Student: The target is the KEOPS complex Pcc1-like subunit from Desulfurococcus mucosus.

Target sequence: MTATCSHVRVAGGQRYIEALYASLHPDNMEPARGMRISESLVKGVYEVEVCVENGLRDSLKTVRSTVDEILGLITMLEAVVDALGA

Starting minibinder: MTEAEKLLEAAKEKIIEKAKENGITDYTIEATVEPMDEEEPDSGSYIITVIVRVKDAVEMQRIVFDAVEEKVVDGMDPEDDVIIIITFELVR

Modelled complex:
């Protein structure tokens, strides 16, 4: 069995991580074919897990692509929050 | 040191090199290999874990995935079973 999983874990204030979840959740509800996405909000931590069970090279590339999108959205939200607090 | 451990160490070294080339200095990397079945550690089946703590993960994730593909995926025996787990902990 071969699989690639990636986790993105963000700690922060409860309101911030709740905003992060709300921003990401709609897209995470529609994972690509062969992909599973799981999310959690626990004690000031938002975590998303992306897993693909496919050929090792293809699963790595697919997971990478999704993680890149997730990190891009997190970065954009952080920039917006920082600009509003400045 | 197992073959999988050698490949993962090579990936870690590549990540460190590429992070330096890109001016990324504030991060940590933890990388481990474990057999999938502790009762049959020589079965050729492995769990590879990489944990990266970093402030700016977008560029770092590209470096990490590139290194894992080049050193681990390209270097592994295609008949081996492997689970690769890559974690990014975003720090502030």
């Amino acid at each position: 069995m071969t699989a690639t999983c990636s986790h993105v874990r963000v700690a922060g204030g409860q309101r911030y991580i709740e905003a992060l979840y709300a921003s990401l959740h709609p897209d995470n509800m529609e994972p690509a074919r062969g992909m599973r996405i799981s999310e959690s909000l626990v004690k000031g931590v938002y975590e998303v897990e992306v897993c693909v069970e496919n050929g090792l090279r293809d699963s790595l590339k697919t997971v990478r692509s999704t993680v890149d999108e997730i990190l891009g959205l997190i970065t954009m939200l952080e920039a917006v929050v920082d600009a509003l607090g400045a | 040191m197992t073959e999988a451990e050698k490949l993962l160490e090579a990936a870690k070294e590549k990540i460190i090199e590429k992070a330096k080339e890109n001016g990324i200095t504030d991060y940590t990397i933890e990388a481990t290999v474990e057999p999938m079945d502790e009762e049959e550690p020589d079965s050729g089946s492995y769990i590879i874990t990489v944990i990266v703590r970093v402030k700016d993960a977008v560029e770092m994730q590209r470096i990490v995935f590139d290194a894992v593909e080049e050193k681990v995926v390209d270097g592994m025996d295609p008949e081996d079973d492997v689970i690769i787990i890559i974690t990014f902990e975003l720090v502030r």

All structures here are predicted, and every effect on binding is computed from them rather than measured.

What happens when the binder takes E3L and Q61S together?

Tutor: The pair is expected to enhance affinity, and this variant becomes the incumbent. Position 3, in the binder's first helix, has no lasting contact with the target before or after. Q61, in the second helix, hydrogen-bonds to target D68 and rests against D68 and L71, whereas serine only grazes L71. Binder I83 also eases away from target M1. These lost contacts don't explain the gain, and neither mutation can be credited alone.

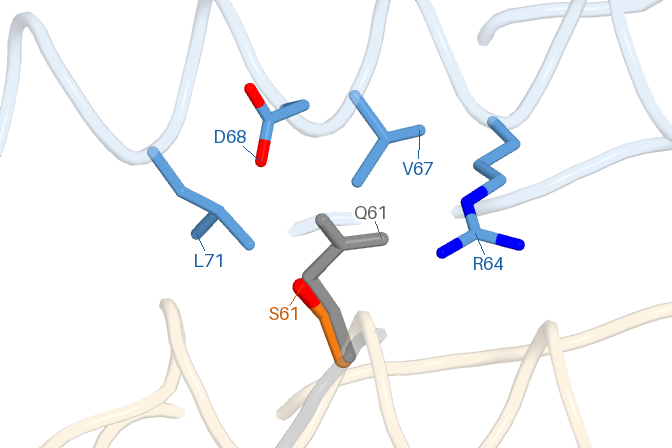
Q61S beside target R64, V67, D68 and L71, with the old side chain gray, the new one orange and target residues blue. Only one of the repeated predictions is pictured each time, with dashes for its possible hydrogen bonds; only those that persist from model to model count as bonds in the text.

Student: With those carried forward, what about F65L and F88L?

Tutor: That variant is computed to be strongly unfavorable. F65, in the binder's second helix, lies across target L60, V63, R64 and V67, but leucine reaches only L60 and R64. In the third strand, L88 keeps the backbone hydrogen bonds to target H7 and R9 while losing the ring's contact with V67. Binder E69 also loses its salt bridge to target R57. Poorer coverage of the hydrophobic surface around target V67 is a likely cause.

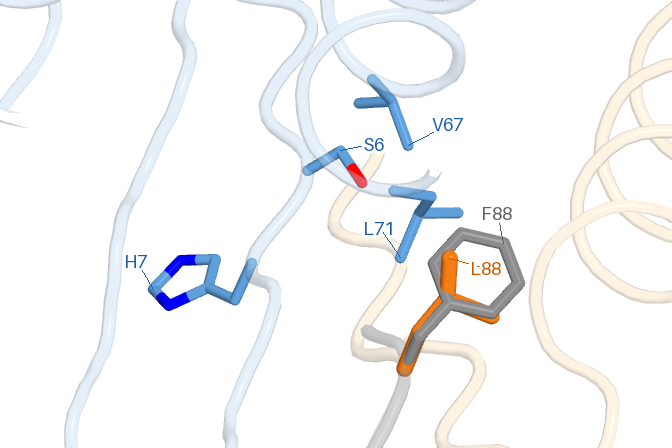
F88L with target S6, H7, V67 and L71.

Student: How does V58I fare?

Tutor: Predicted affinity is about the same, so the incumbent stays. This second-helix valine already touches target L71. Isoleucine's extra carbon extends the contact to target T75, apparently adding too little to matter.

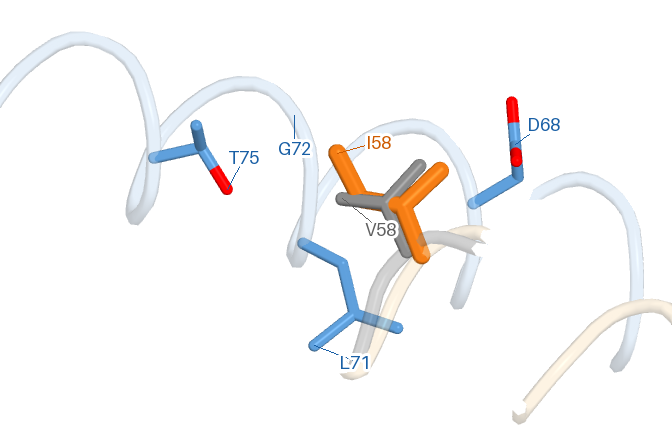
V58I near target D68, L71, G72 and T75.

Student: And F65V?

Tutor: It is expected to reduce affinity greatly. Valine still meets target L60 and R64 but falls short of V63 and V67, and binder V68 loses its hold on L60. A new contact between binder R92 and target Y16 doesn't compensate. Valine is probably too small to replace the ring, and its beta-branched shape is also less suited to a helix.

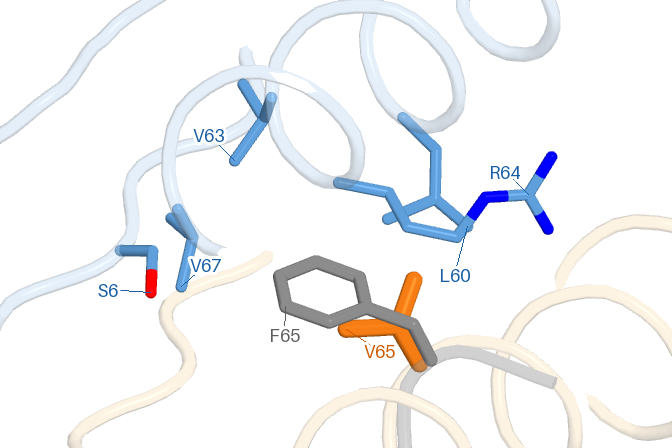
F65V with target L60, V63, R64 and V67.

Student: What comes of R62N with E69P?

Tutor: The combination is computed to be unfavorable. Both sit in the binder's second helix. Position 62 trades a salt bridge with target D68 for a hydrogen bond to target R64. Proline at 69 still touches target L60 but cannot make the salt bridge to R57, and binder V68 slips off L60. Proline also lacks the backbone NH that a helix uses for hydrogen bonding. Either helix strain or lost charge pairing could be responsible.

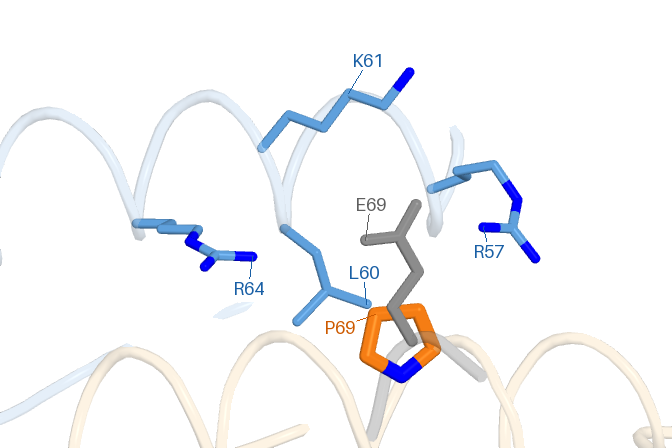
E69P among target R57, L60, K61 and R64.

Student: What do D81S and I85T do?

Tutor: They are computed to be neutral and aren't kept. Both are in the binder's third strand. Serine stays against target M1 but drops aspartate's hydrogen bond to its backbone. Position 85 only brushes target C5 and H7 with either side chain, so there seems to be little to lose there.

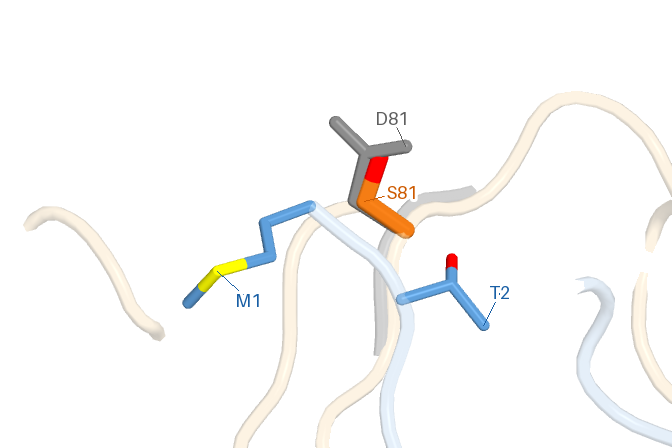
D81S beside target M1 and T2.

Student: What about I83F, on the same strand?

Tutor: No real change in affinity is expected. Isoleucine skims target M1 and A3, while phenylalanine settles against A3 and C5. The closer contact brings no evident benefit, and the incumbent keeps I83.

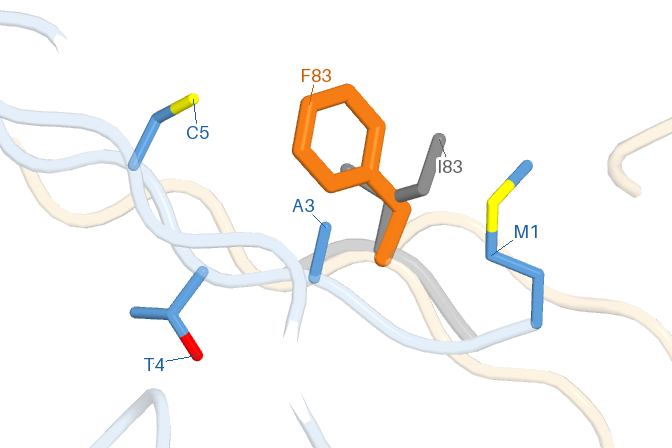
I83F along target M1, A3, T4 and C5.

Student: And D81L?

Tutor: This too is computed to be neutral. Leucine gives up the hydrogen bond to the backbone of target M1 and lies only loosely by M1 and T2. Elsewhere, binder R92 gains a salt bridge to target D82. Chain ends are often mobile, which may be why a bond to the target's first residue seems dispensable.

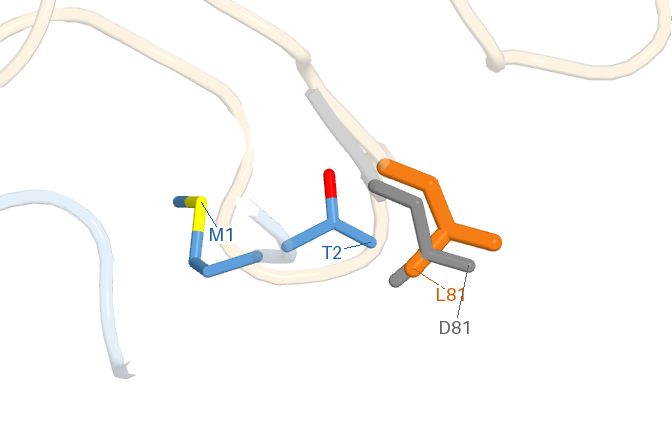
D81L next to target M1 and T2.

Student: What does F65L do by itself?

Tutor: It is expected to reduce affinity. Of the ring's partners, target L60, V63, R64 and V67, leucine here retains only R64. Taken with F65V, this suggests that the site needs a broad side chain as well as a hydrophobic one. The penalty is smaller than with F88L included, which implies that binder F88 contributes too.

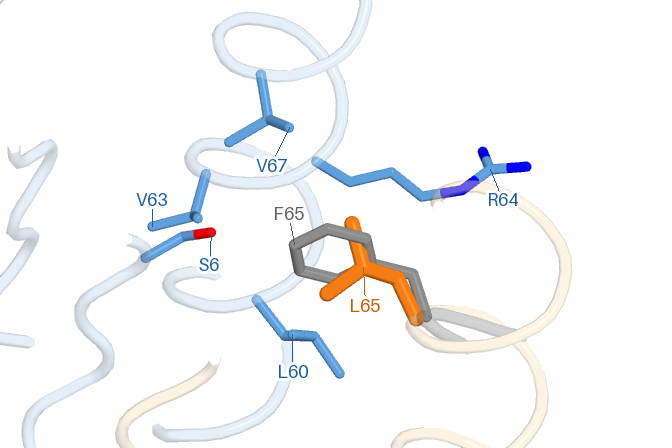
F65L facing target L60, V63, R64 and V67.

Student: And D81S by itself?

Tutor: Expected affinity holds level, so the incumbent stands. In this model serine keeps the hydrogen bond to the backbone of target M1 but makes less close contact, while binder I83 moves against M1. Aspartate, serine and leucine all appear acceptable at position 81.

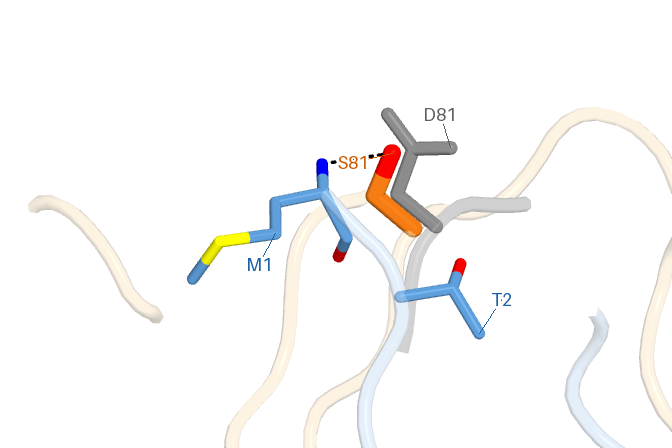
D81S as a single mutation, with target M1 and T2.

Student: How about D66N with D74E?

Tutor: Together they are computed to make little difference. Both are on the binder's second helix. Asparagine at 66 turns a salt bridge with target R64 into a hydrogen bond, and binder E69 picks up a salt bridge to that arginine. Glutamate at 74 pairs with target R57 as aspartate does. Both arginines still have acidic partners, which may make the exchange easy to absorb.

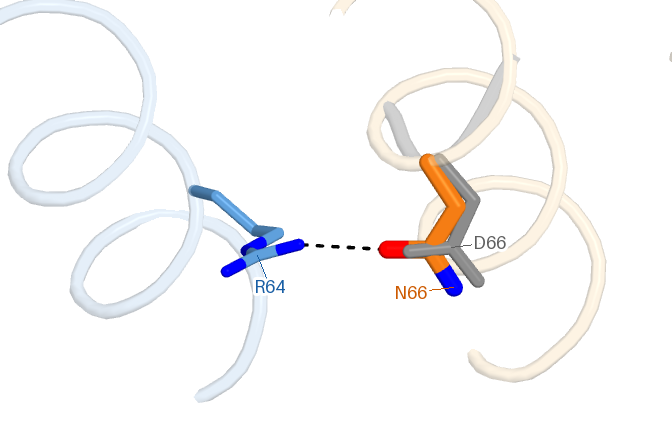
D66N beside target R64.

Student: What happens with V50I and D74N?

Tutor: Affinity is expected to stay much the same. Position 50, in the binder's second strand, makes no persistent target contact either way. Asparagine at 74 replaces the salt bridge to target R57 with a hydrogen bond, so a negative charge there appears optional. Neither mutation is carried forward.

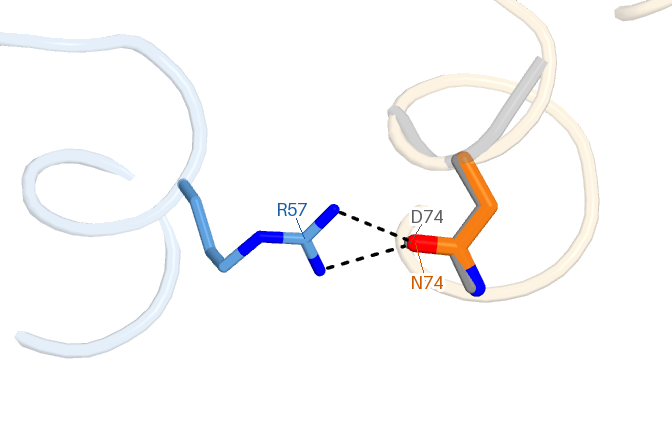
D74N beside target R57.

Student: And V68A with E69Q?

Tutor: The computed effect is neutral. Alanine hardly reaches target L60, which valine rests against, while glutamine keeps its own contact with L60 but loses the salt bridge to target R57. Binder V73, V82 and I84 draw away from target L56, and binder D80 and V82 gain backbone hydrogen bonds to target M1. The added pairing may offset the losses, but the incumbent remains.

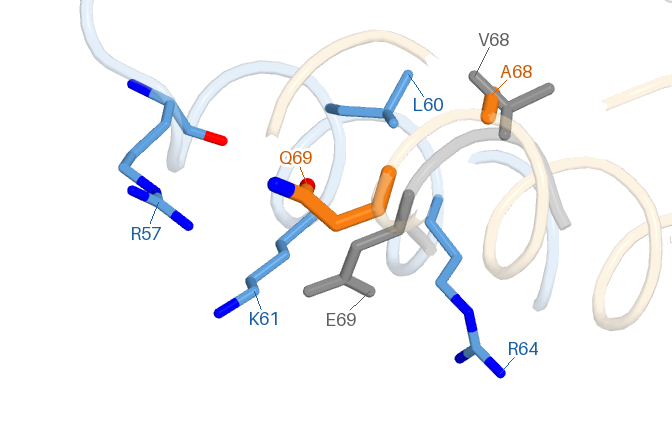
V68A and E69Q with target R57, L60, K61 and R64.

Student: What does V54K do?

Tutor: It is expected to enhance affinity, and it joins E3L and Q61S in the incumbent. Valine at this second-helix position has no stable contact with the target. Lysine reaches target Y16 and E78, lying against both, hydrogen-bonding to the tyrosine and forming a salt bridge with the glutamate. Its long chain and charged tip plausibly account for the gain. The model also shifts elsewhere: binder M76 meets target L56 and binder I84 meets target L60, while binder E89 loses its salt bridge to target R9.

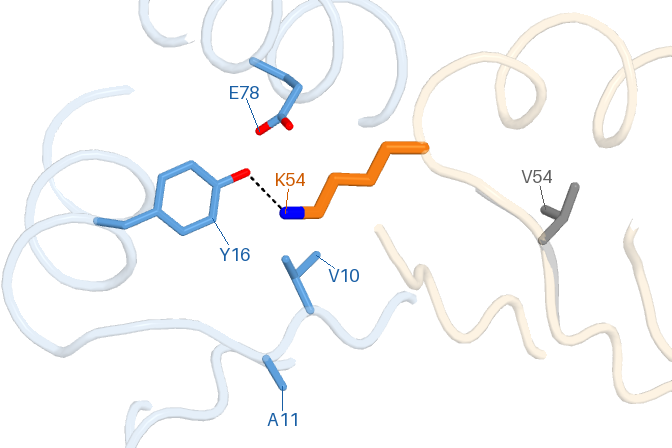
V54K near target V10, A11, Y16 and E78, with the old binder overlaid on the new pose.

Student: From that incumbent, what about K54T and E69F?

Tutor: This variant is computed to be unfavorable. Threonine loses all of lysine's interactions with target Y16 and E78. Phenylalanine at 69 gives up the salt bridge to target R57 and lies along R57, L60 and K61. Binder E89 regains target R9, but binder M76 leaves target L56. Losing the lysine is the likelier cause, given V54K, though this variant doesn't separate the mutations.

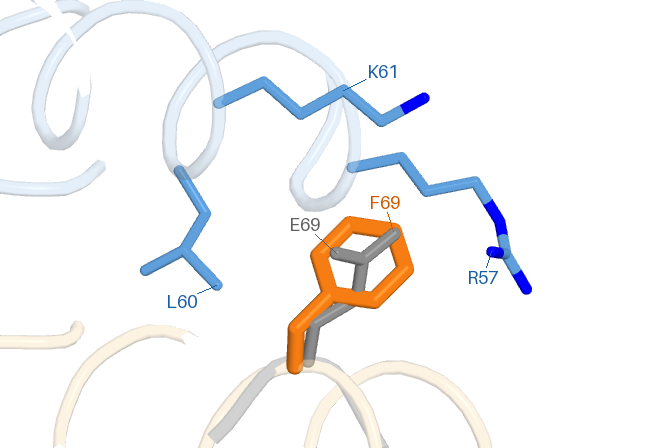
E69F against target R57, L60 and K61.

Student: How does V82N turn out?

Tutor: A reduction in affinity is expected. This third-strand position keeps its backbone pairing with target A3, but asparagine loses valine's contact with target L56. Binder A57, I83 and I84 also lose contact with target L71, A3 and L60, respectively. A polar amide is probably a poor neighbor for L56, and asparagine favors a strand less than valine does.

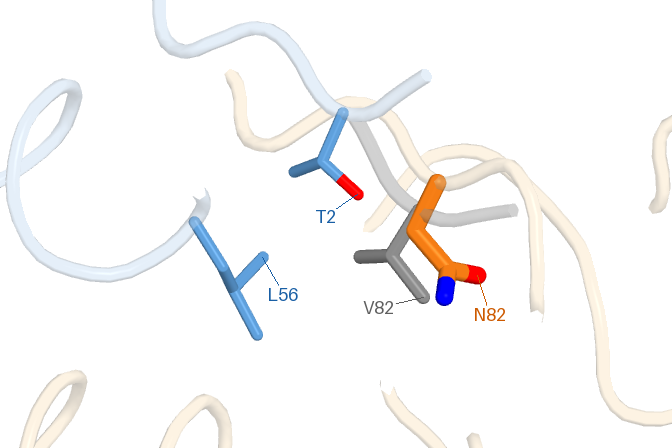
V82N with target T2 and L56.

Student: What about K54I?

Tutor: It is computed to be unfavorable, so lysine stays. Isoleucine engages neither Y16 nor E78 on the target, and the return of the salt bridge between binder E89 and target R9 doesn't make up for that. Valine, threonine and isoleucine all fail to make lasting contact from here, which supports a need for reach, positive charge or both.

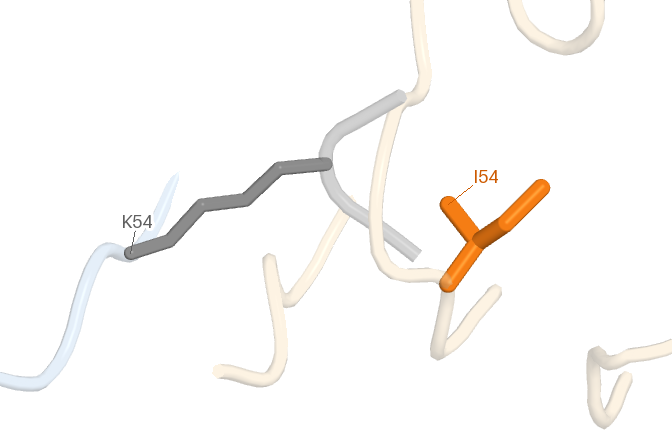
K54I, with the old binder overlaid on the new pose and no target residue near enough to show.

Student: What follows from E69L with V73A?

Tutor: Predicted affinity is essentially unchanged, and the pair isn't kept. Leucine loses the salt bridge to target R57 but lies against R57, L60 and K61. Further along the second helix, alanine retains only a trace of valine's contact with target L56 and R57. Arginine and lysine have hydrocarbon stems that a leucine can cover, so that gain may balance the losses.

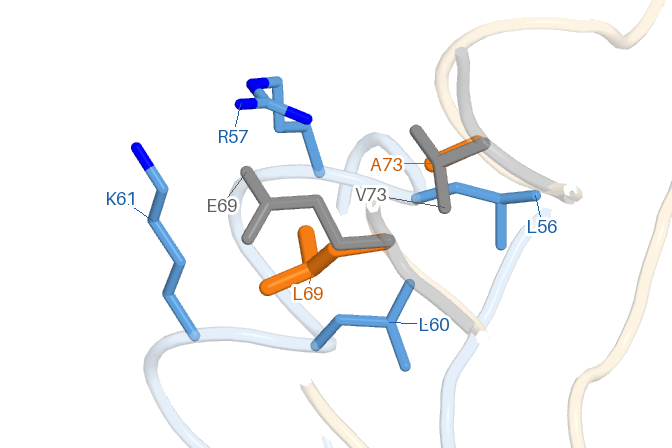
E69L and V73A with target L56, R57, L60 and K61.

Student: And D66G?

Tutor: It is computed to be neutral, leaving the incumbent in place. Glycine removes the salt bridge to target R64 and makes no contact in its stead. Surface salt bridges compete with water and often contribute little, which would also fit the tolerance of asparagine here.

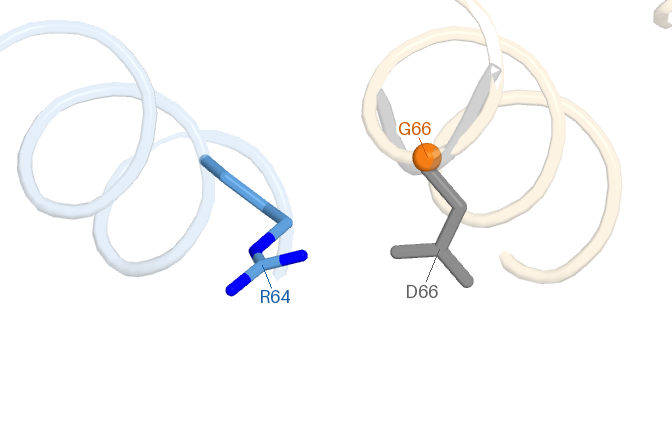
D66G beside target R64.

Student: Which design comes out best overall?

Tutor: The one carrying E3L, V54K and Q61S. It is expected to have much greater affinity than the starting design, and its interface is predicted with confidence.

Final sequence: MTLAEKLLEAAKEKIIEKAKENGITDYTIEATVEPMDEEEPDSGSYIITVIVRKKDAVEMSRIVFDAVEEKVVDGMDPEDDVIIIITFELVR

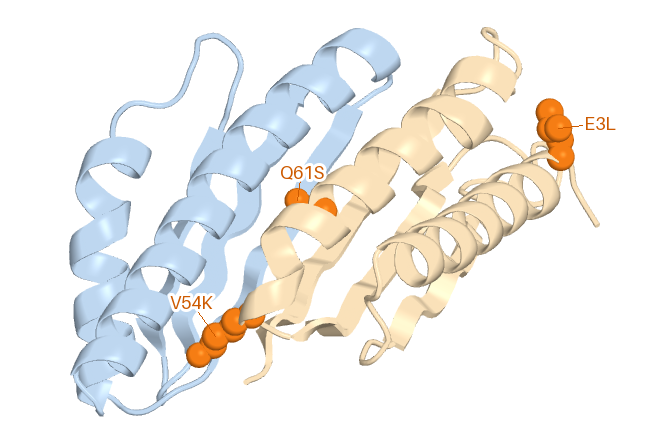
The final complex, with the target pale blue, the binder pale orange and the side chains that differ from the start as orange spheres.

Student: So what does this target want from a binder?

Tutor: The predictions favor a strand that pairs with the target's first strand, alongside a helix that covers the neighboring target helix. Binder V82, I84, I86, F88 and L90 supply backbone hydrogen bonds along target A3, C5, H7 and R9. Hydrophobic side chains fill the space between: binder V82 against target L56, F65 and F88 around target V67, and A57, V58 and L90 at target L71. The evidence is clearest for a large aromatic side chain at 65 and a nonpolar, strand-friendly one at 82, with indirect support for phenylalanine at 88.

Among the binder's polar positions, the models favor lysine at 54, reaching target Y16 and E78. Serine at 61 is favored together with leucine at 3, though their separate roles are unknown. The acidic side chains at 66, 69, 74 and 81 can each be replaced in at least some variants without a predicted cost, and extra bulk at 58 or 83 earns nothing evident.

The predictions argue against shrinking F65, putting a polar residue like asparagine at 82, or using a short, uncharged side chain at 54. They also disfavor a helix proline at 69 combined with the loss of R62.